# Designing an antibody Fv against a Micrococcales PIN domain-containing protein

Target sequence: MILLDTHVALWLLHDPGRIGPSARRALESAATVYFSPISLVETSVKRMIGRIDVPDDLDRIFVEQGLVALPLTPEHAVGVERFTSLARHDPFDRVLLAQAAVERCQLATADRRLLDLDLDWVIDARS

Starting Fv, numbered sequentially along each chain: VH: EVQLQESGTELVKPGASVKISCKASGYTYEDDSMHWVKQRPEQGLEWIGYIELYDGGTKYNEKFKVKATLTADQSSSTAYMQLNSLTSEDSAVYFCKRSSVEIIGIDYWGQGTTLTVSS VL: DIELTQSPSSLSASLGGKVTITCKASQDISKNLGWYQHKPGKGPRLLIHYSDTLVPGIPSRFRGSGSGRDYSFSISNLEGGDIATYYCLQHYDGYTFGGGTKLEIK

Modelled complex:
């Protein structure tokens, strides 16, 4: 069970060559690879202000690639408080980390701040 | 639109080092990467590696991991490639290429830097 | 590492004609293949991404197709400006260029 952060989900779709060989093997062997509705919020907000140019049906495209939506729950939302050292970090990434923690999934990310937490269930997407 | 300007042509001696630059102008994206590509006429194009411009993370083609070192300076929007222990096999044109997953179907290329290694 | 076998290595064709270039991957790359045009003194130019999607501003006489391991690129209605070397690039696992195809027009 692996949840993708927003950029790794876009890497898988648009430029999978950025995913490292160890992370690729982990994704290929996982029973389920998730994406989060919070990543759709992030990309939608960026698209509205002209900072990203992704399809407006990104959710359908992720499902067609074999990804499964991991619904956002109230427990996920408040779970961001588990990681006090990230209080000033990007809130989208904080929610993604909280979702993975609550659901006991691995999180695939290239974000140094998340990787530097040294959590064994947070995997480096470039590895 | 992003434009990439590479440093100029270099003529160097075997055993030396060289540092090639690639300066971007225009809008920058959060998840941009700068790739480097080697071109020799008889051997075509080879991918060297990339650097993440935001945090400096790198990935190398195994063939080049000892030969090349990629760095970046966010304040000047400039990426660098240092090539060490130069031999005649390093004589080539070197391109930088900027890519983003946040813009579909677009990449930007520099004009190329010609490196000649001769004794 | 994923290998790309690009064929042919060179082509000669007439103005107004059509040429086809192929690229075979050593494994399934799920359409993660682009086609580049490279002219001397300039950086390469992306023509087609995701196997078959035309880059905005590129004429529709450039076409790509293929999936899995087998990919094809064609230029119809050849013009003198099409004299170049063409490369495929896979970006499914790492990054690999094909060997290139030099196009001459006689």
């Amino acid at each position: 069970m692996i949840l993708l952060d927003t950029h790794v989900a876009l890497w898988l779709l648009h430029d999978p060559g950025r995913i490292g060989p160890s992370a690729r093997r982990a994704l290929e062997s996982a029973a389920t690879v998730y994406f989060s509705p919070i990543s759709l919020v992030e990309t939608s907000v960026k698209r509205m202000i002209g900072r990203i140019d992704v399809p407006d049906d990104l959710d359908r495209i992720f499902v067609e690639q074999g990804l499964v939506a991991l619904p956002l729950t109230p427990e996920h939302a408040v779970g961001v408080e588990r990681f006090t050292s990230l209080a000033r970090h990007d809130p989208f990434d904080r929610v993604l980390l909280a979702q993975a923690a609550v659901e006991r999934c691995q999180l695939a990310t290239a974000d140094r701040r998340l990787l530097d937490l040294d959590l064994d269930w947070v995997i480096d997407a470039r590895s | 639109e992003v434009q990439l300007q590479e440093s100029g042509t270099e003529l160097v001696k075997p055993g030396a080092s060289v540092k090639i630059s690639c300066k971007a102008s225009g809008y920058t994206y959060e998840d941009d990467s700068m790739h480097w590509v080697k071109q020799r006429p008889e051997q075509g194009l080879e991918w060297i590696g990339y650097i993440e411009l935001y945090d400096g993370g790198t990935k190398y083609n195994e063939k080049f991991k000892v030969k090349a070192t990629l760095t970046a300076d966010q304040s000047s929007s400039t990426a660098y490639m240092q090539l060490n222990s130069l031999t005649s096999e390093d004589s080539a044109v070197y391109f930088c290429k900027r890519s983003s997953v946040e813009i579909i179907g677009i990449d930007y290329w520099g004009q190329g830097t010609t490196l000649t290694v001769s004794s | 590492d994923i290998e790309l076998t690009q064929s042919p290595s060179s082509l000669s064709a007439s103005l107004g004609g059509k040429v086809t270039i192929t690229c075979k991957a050593s494994q399934d790359i799920s359409k993660n293949l682009g086609w580049y045009q490279h002219k001397p003194g300039k950086g390469p130019r992306l023509l087609i991404h995701y196997s078959d999607t035309l880059v905005p501003g590129i004429p529709s006489r450039f076409r790509g197709s293929g999936s899995g391991r087998d990919y094809s690129f064609s230029i119809s209605n050849l013009e003198g400006g099409d004299i170049a070397t063409y490369y495929c690039l896979q970006h499914y696992d790492g990054y690999t260029f094909g060997g290139g195809t030099k196009l001459e027009i006689k």

All structures and binding outcomes here are computed by a model, not measured.

## Step 1

What happens with S to D at VH position 33?

Prediction: The design ranks far lower, so the starting Fv remains the baseline. The serine only grazes target R18. Aspartate could in principle pair with that arginine, but the complex cannot be modelled confidently, leaving the drop unexplained.

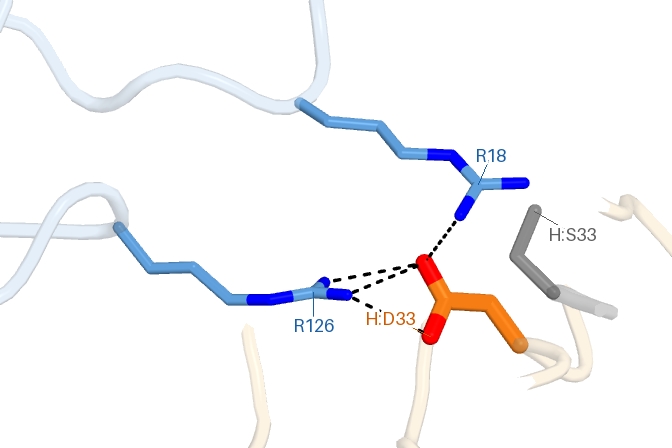
S to D at VH 33, with the old side chain gray, the new one orange, and target R18 and R126 blue. These views use one predicted model apiece and draw its polar contacts as dashes; the text counts only contacts that most of the models share.

## Step 2

What about G to L at VH position 105, with T to Y at VL position 53?

Prediction: This is expected to be a stronger binder and becomes the baseline. Neither old residue holds a steady contact. VH L105 now lies against target D53, V54 and P55 and forms a backbone hydrogen bond with D53. VL Y53 rests on target P55 and D57 and hydrogen-bonds to D56.

Larger side chains plausibly cover this loop better, though neither swap can be credited alone. The pose also shifts, breaking the salt bridge between VH E30 and target K46.

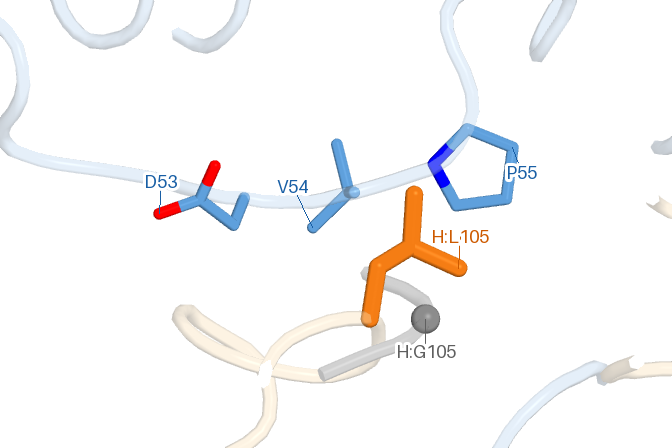
G to L at VH 105 beside target D53, V54 and P55, with the old binder laid onto the new pose.

## Step 3

How does S to A at VH position 100 fare alongside N to D at VL position 32 and Y to F at VL position 53?

Prediction: The trio ranks far lower and is dropped. VH 100 loses only a faint touch on target H14. VL D32 gives up asparagine's hydrogen bonds to the backbone of target L12 and H14, while VL F53 keeps target P55 but loses D56 and D57. Both VL swaps remove hydrogen-bond donors, a likely but unisolated cause.

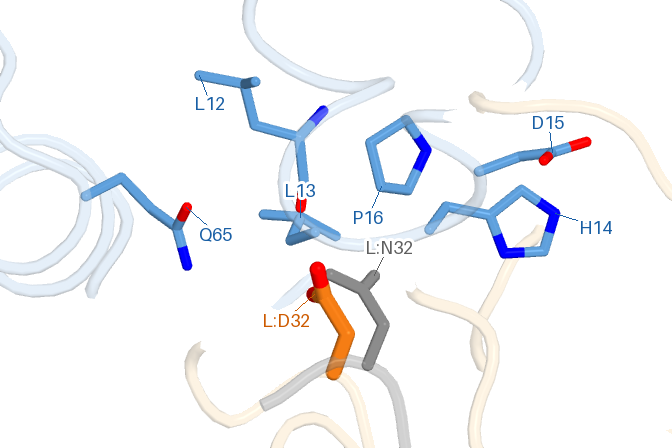
N to D at VL 32, with target L12, L13, H14 and P16.

## Step 4

What does I to E at VH position 106 do?

Prediction: The rank is about level, and the baseline stays. Both side chains sit against target D53. Glutamate brings a like charge close to it, which this position appears to tolerate.

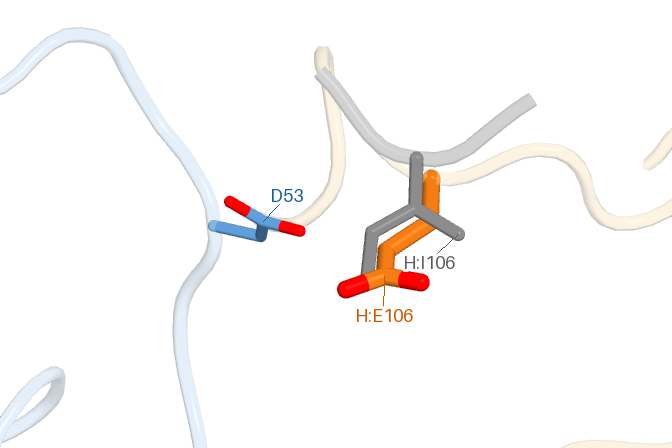
I to E at VH 106, next to target D53.

## Step 5

What follows from Y to W at VL position 53?

Prediction: The swap is expected to hurt, so tyrosine stays. Tryptophan keeps target P55 and reaches L13 and I61, but loses the D57 contact and the hydrogen bonds to D56. Phenylalanine lost these too, suggesting that tyrosine's hydroxyl matters more than extra nonpolar surface.

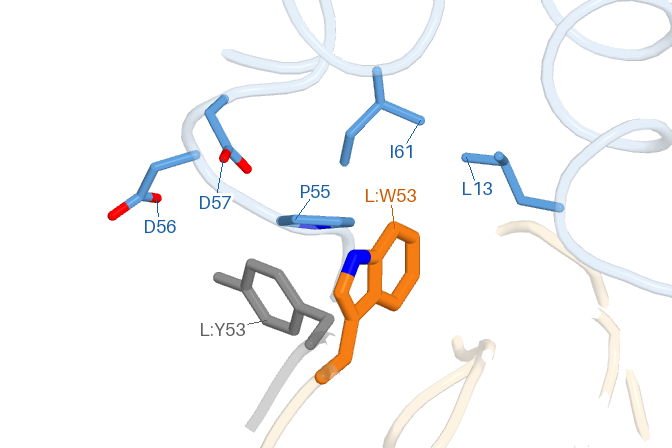
Y to W at VL 53, with target L13, P55, D56, D57 and I61.

## Step 6

How about E to D at VH position 102, with K to D at VL position 31?

Prediction: This is expected to be a weaker binder and is set aside. In a shifted pose, the shorter VH D102 retains target H7, I52 and D53 but loses the salt bridge to K46. VL 31 escapes a like charge at target R60 but forfeits its salt bridge to E64. Either lost pairing could contribute.

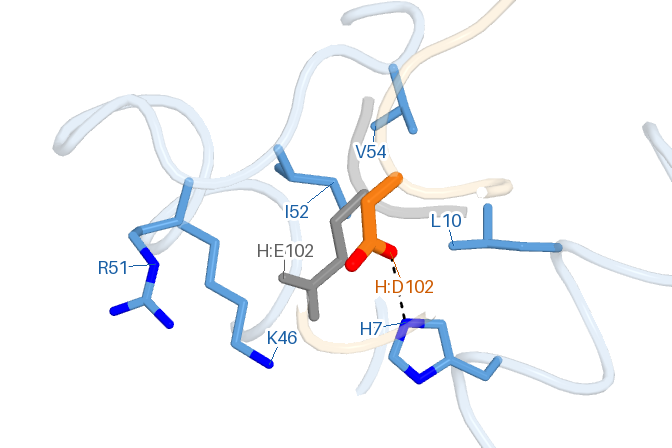
E to D at VH 102, with target H7, K46 and I52.

## Step 7

What if I to L at VH position 106 accompanies Y to R at VL position 92?

Prediction: The pair ranks lower, and neither swap is kept. VH L106 lets go of target D53. VL Y92 lay against target P16 and hydrogen-bonded to R24 and the G17 backbone, whereas arginine merely brushes P16 and G17. Repulsion from target R24 is possible, but two swaps and a changed pose blur the cause.

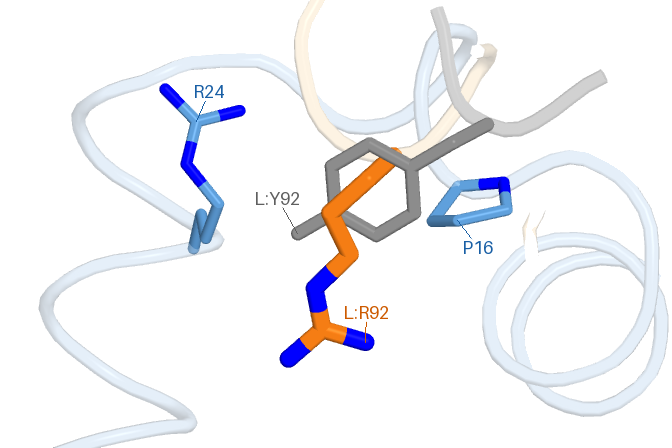
Y to R at VL 92, with target P16 and R24.

## Step 8

How do V to W at VH position 101 and L to I at VH position 105 fare?

Prediction: They rank far lower and are discarded. In the baseline, VH V101 nestles among target H7, L10, W11 and H14, while VH L105 follows target D53 to P55. Tryptophan may be too bulky, or isoleucine's branching may disturb the backbone pairing. No reliable structure emerges to test either idea.

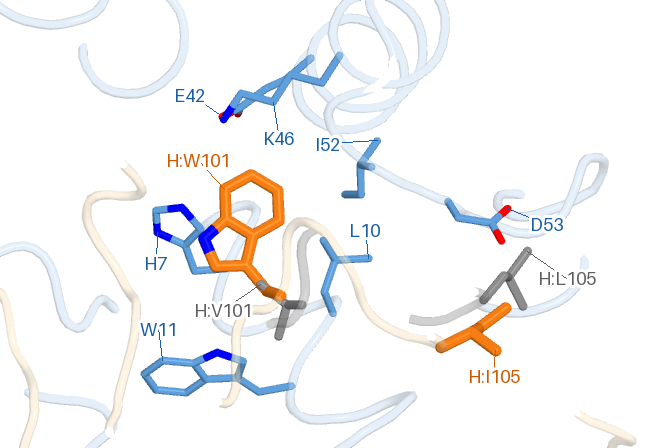
V to W at VH 101 and L to I at VH 105, with target H7, L10, W11 and D53.

## Step 9

What is the effect of I to K at VH position 104?

Prediction: It is expected to hurt greatly, so isoleucine stays. Isoleucine contacts target L13, H14 and V54 and pairs with the D53 backbone. Lysine only leans on target D53, and the pose moves. This largely nonpolar patch probably accommodates a charge poorly.

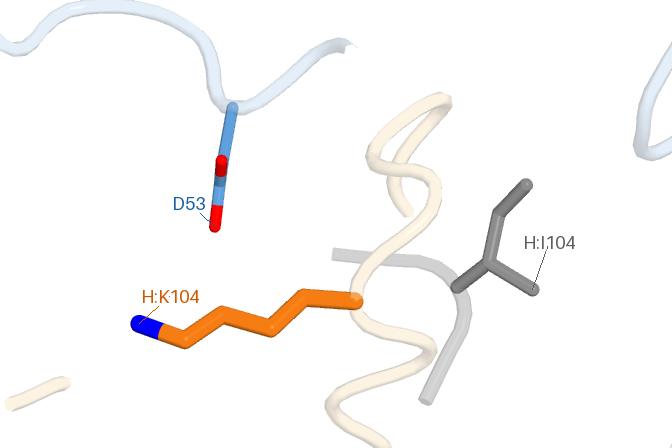
I to K at VH 104 near target D53, with the old binder laid onto the new pose.

## Step 10

What comes of Y to F at VL position 92 and D to N at VL position 93?

Prediction: The rank is essentially unchanged, and the baseline holds. VL F92 keeps target P16 and the G17 backbone bond but loses the hydrogen bond to R24. VL 93 touches target G17 either way. Neither the hydroxyl nor the negative charge seems essential.

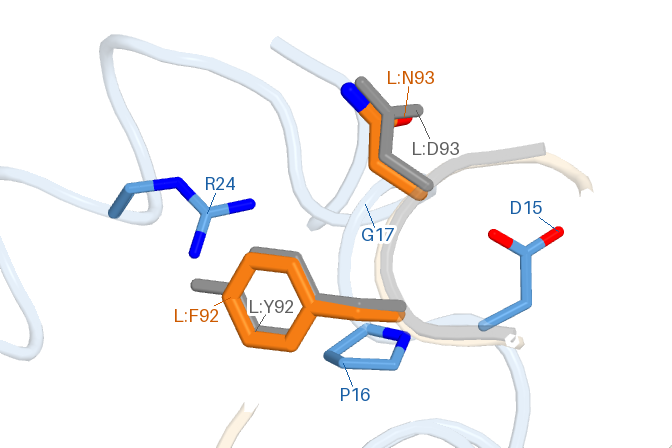
Y to F at VL 92 and D to N at VL 93, with target P16, G17 and R24.

## Step 11

What about Y to Q at VH position 27, with E to V at VH position 102?

Prediction: This is expected to be a much weaker binder and is dropped. VH 27 trades its packing and hydrogen bond with target R51 for a bond to the G50 backbone. Nonpolar VH V102 keeps target I52 and D53 but cannot make glutamate's bonds to H7 and K46. The pose shifts, and both swaps may share the cost.

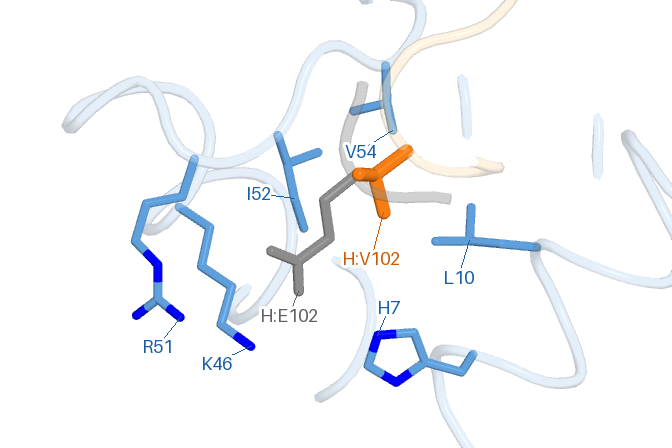
E to V at VH 102, with target H7, K46, R51 and I52.

## Step 12

How does Y to I at VL position 92 compare?

Prediction: It ranks far lower, and tyrosine is retained. Isoleucine still meets target P16 but loses the bonds to G17 and R24. Since phenylalanine was tolerated and arginine also lost the G17 bond, an aromatic ring may hold this backbone in place.

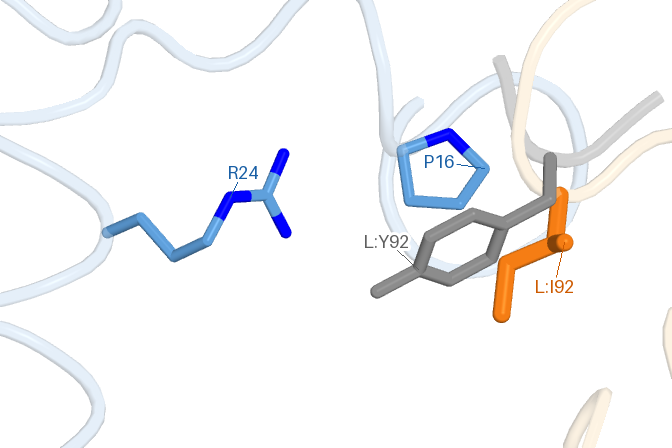
Y to I at VL 92, with target P16 and R24.

## Step 13

What happens when VH takes S to Y at position 100, E to D at position 102 and I to L at position 103?

Prediction: The combination is expected to hurt badly and is not kept. Local contacts do not explain why: VH 100 and 103 remain marginal, and VH D102 preserves glutamate's contacts, this time including target K46. Elsewhere, VH V101 loses target H14 and VL N32 loses target L12 and L13, so the effect may be indirect.

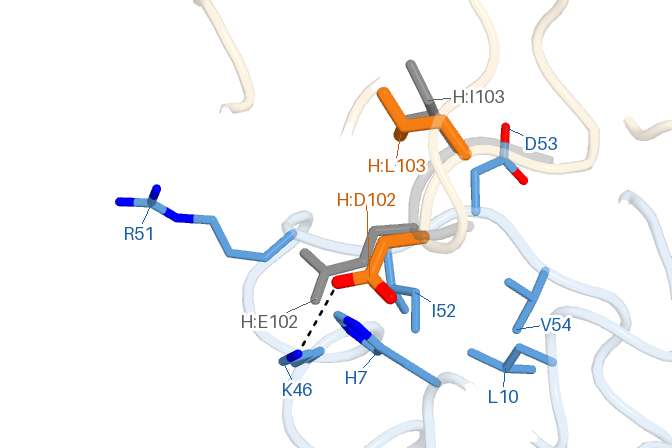
E to D at VH 102 and I to L at VH 103, with target H7, K46, I52 and D53.

## Step 14

What does S to D at VH position 33 do on the current baseline?

Prediction: It is expected to help and joins the baseline. Serine's glancing contact with target R18 becomes a salt bridge. The same swap ranked far lower in step 1, so the changes from step 2 may have positioned the Fv to use this charge pair.

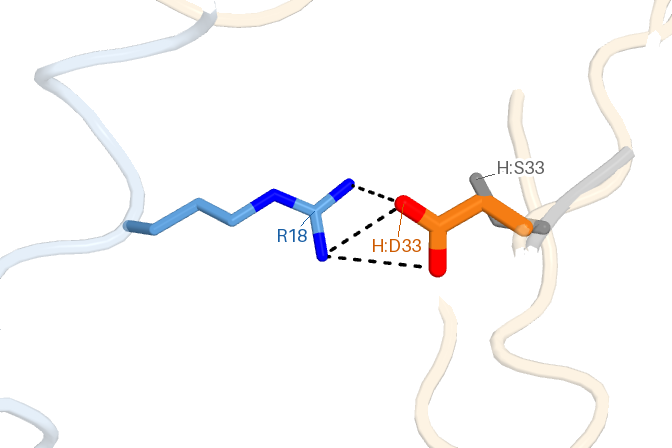
S to D at VH 33, beside target R18.

## Step 15

How does I to L at VH position 103 fare with H to I at VL position 91 and Y to F at VL position 95?

Prediction: The design ranks higher and becomes the baseline. VH 103 still only skims target D53. VL I91 replaces a hydrogen bond to the backbone of target H14 with packing against that residue. VL F95 settles against target D15, where tyrosine had no stable contact.

VH Y50 also gains a hydrogen bond to target D15, and VH V101 contacts target W11. A closer fit may outweigh the salt bridges lost from VH E52 and D55 to target R18 and R112, but no swap is isolated.

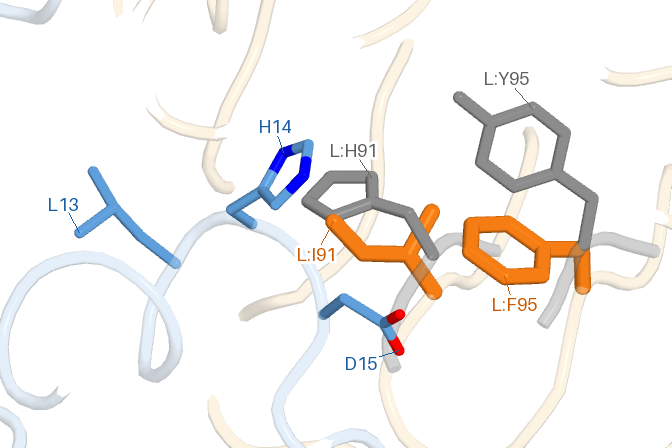
H to I at VL 91 and Y to F at VL 95, with target L13, H14 and D15.

## The resulting design

The best design comes from step 15 and is expected to be a much stronger binder than the start, with a confidently modelled interface. It carries VH D33, L103 and L105, and VL Y53, I91 and F95.

Final sequence: VH: EVQLQESGTELVKPGASVKISCKASGYTYEDDDMHWVKQRPEQGLEWIGYIELYDGGTKYNEKFKVKATLTADQSSSTAYMQLNSLTSEDSAVYFCKRSSVELILIDYWGQGTTLTVSS VL: DIELTQSPSSLSASLGGKVTITCKASQDISKNLGWYQHKPGKGPRLLIHYSDYLVPGIPSRFRGSGSGRDYSFSISNLEGGDIATYYCLQIYDGFTFGGGTKLEIK

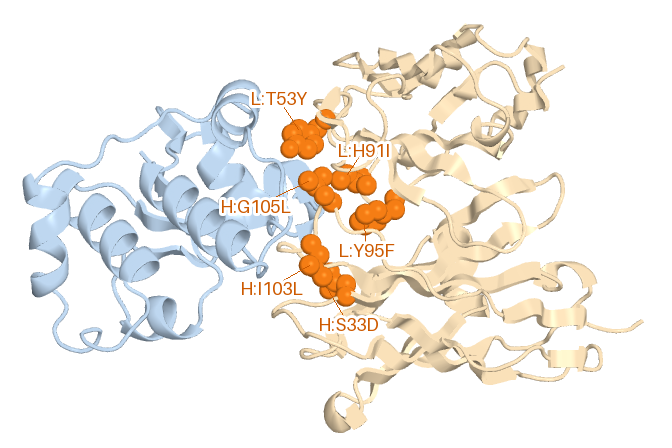
The whole final complex, with the target pale blue, the binder pale orange and side chains that differ from the start as orange spheres.

## What this target wants

The predictions favor a largely nonpolar CDR-H3 whose backbone pairs with target D53. It places a compact valine at VH 101 against the helix bearing target L10 and W11, and aliphatic side chains at VH 104 and 105 around target V54. Glutamate at VH 102 reaches target H7 and K46.

Around this core, they favor tyrosine at VL 53 for target D56 and, once VH L105 and VL Y53 are present, aspartate at VH 33 for target R18. An aromatic ring is preferred at VL 92, although it is not among the final contacts. Support for VH Y27, VL K31, VL N32 and nonpolar residues at VL 91 and 95 comes only from combined swaps.

The predictions argue against lysine at VH 104, tryptophan at VL 53 and isoleucine at VL 92. More tentatively, they disfavor bulk at VH 101 and a shorter or uncharged side chain at VH 102.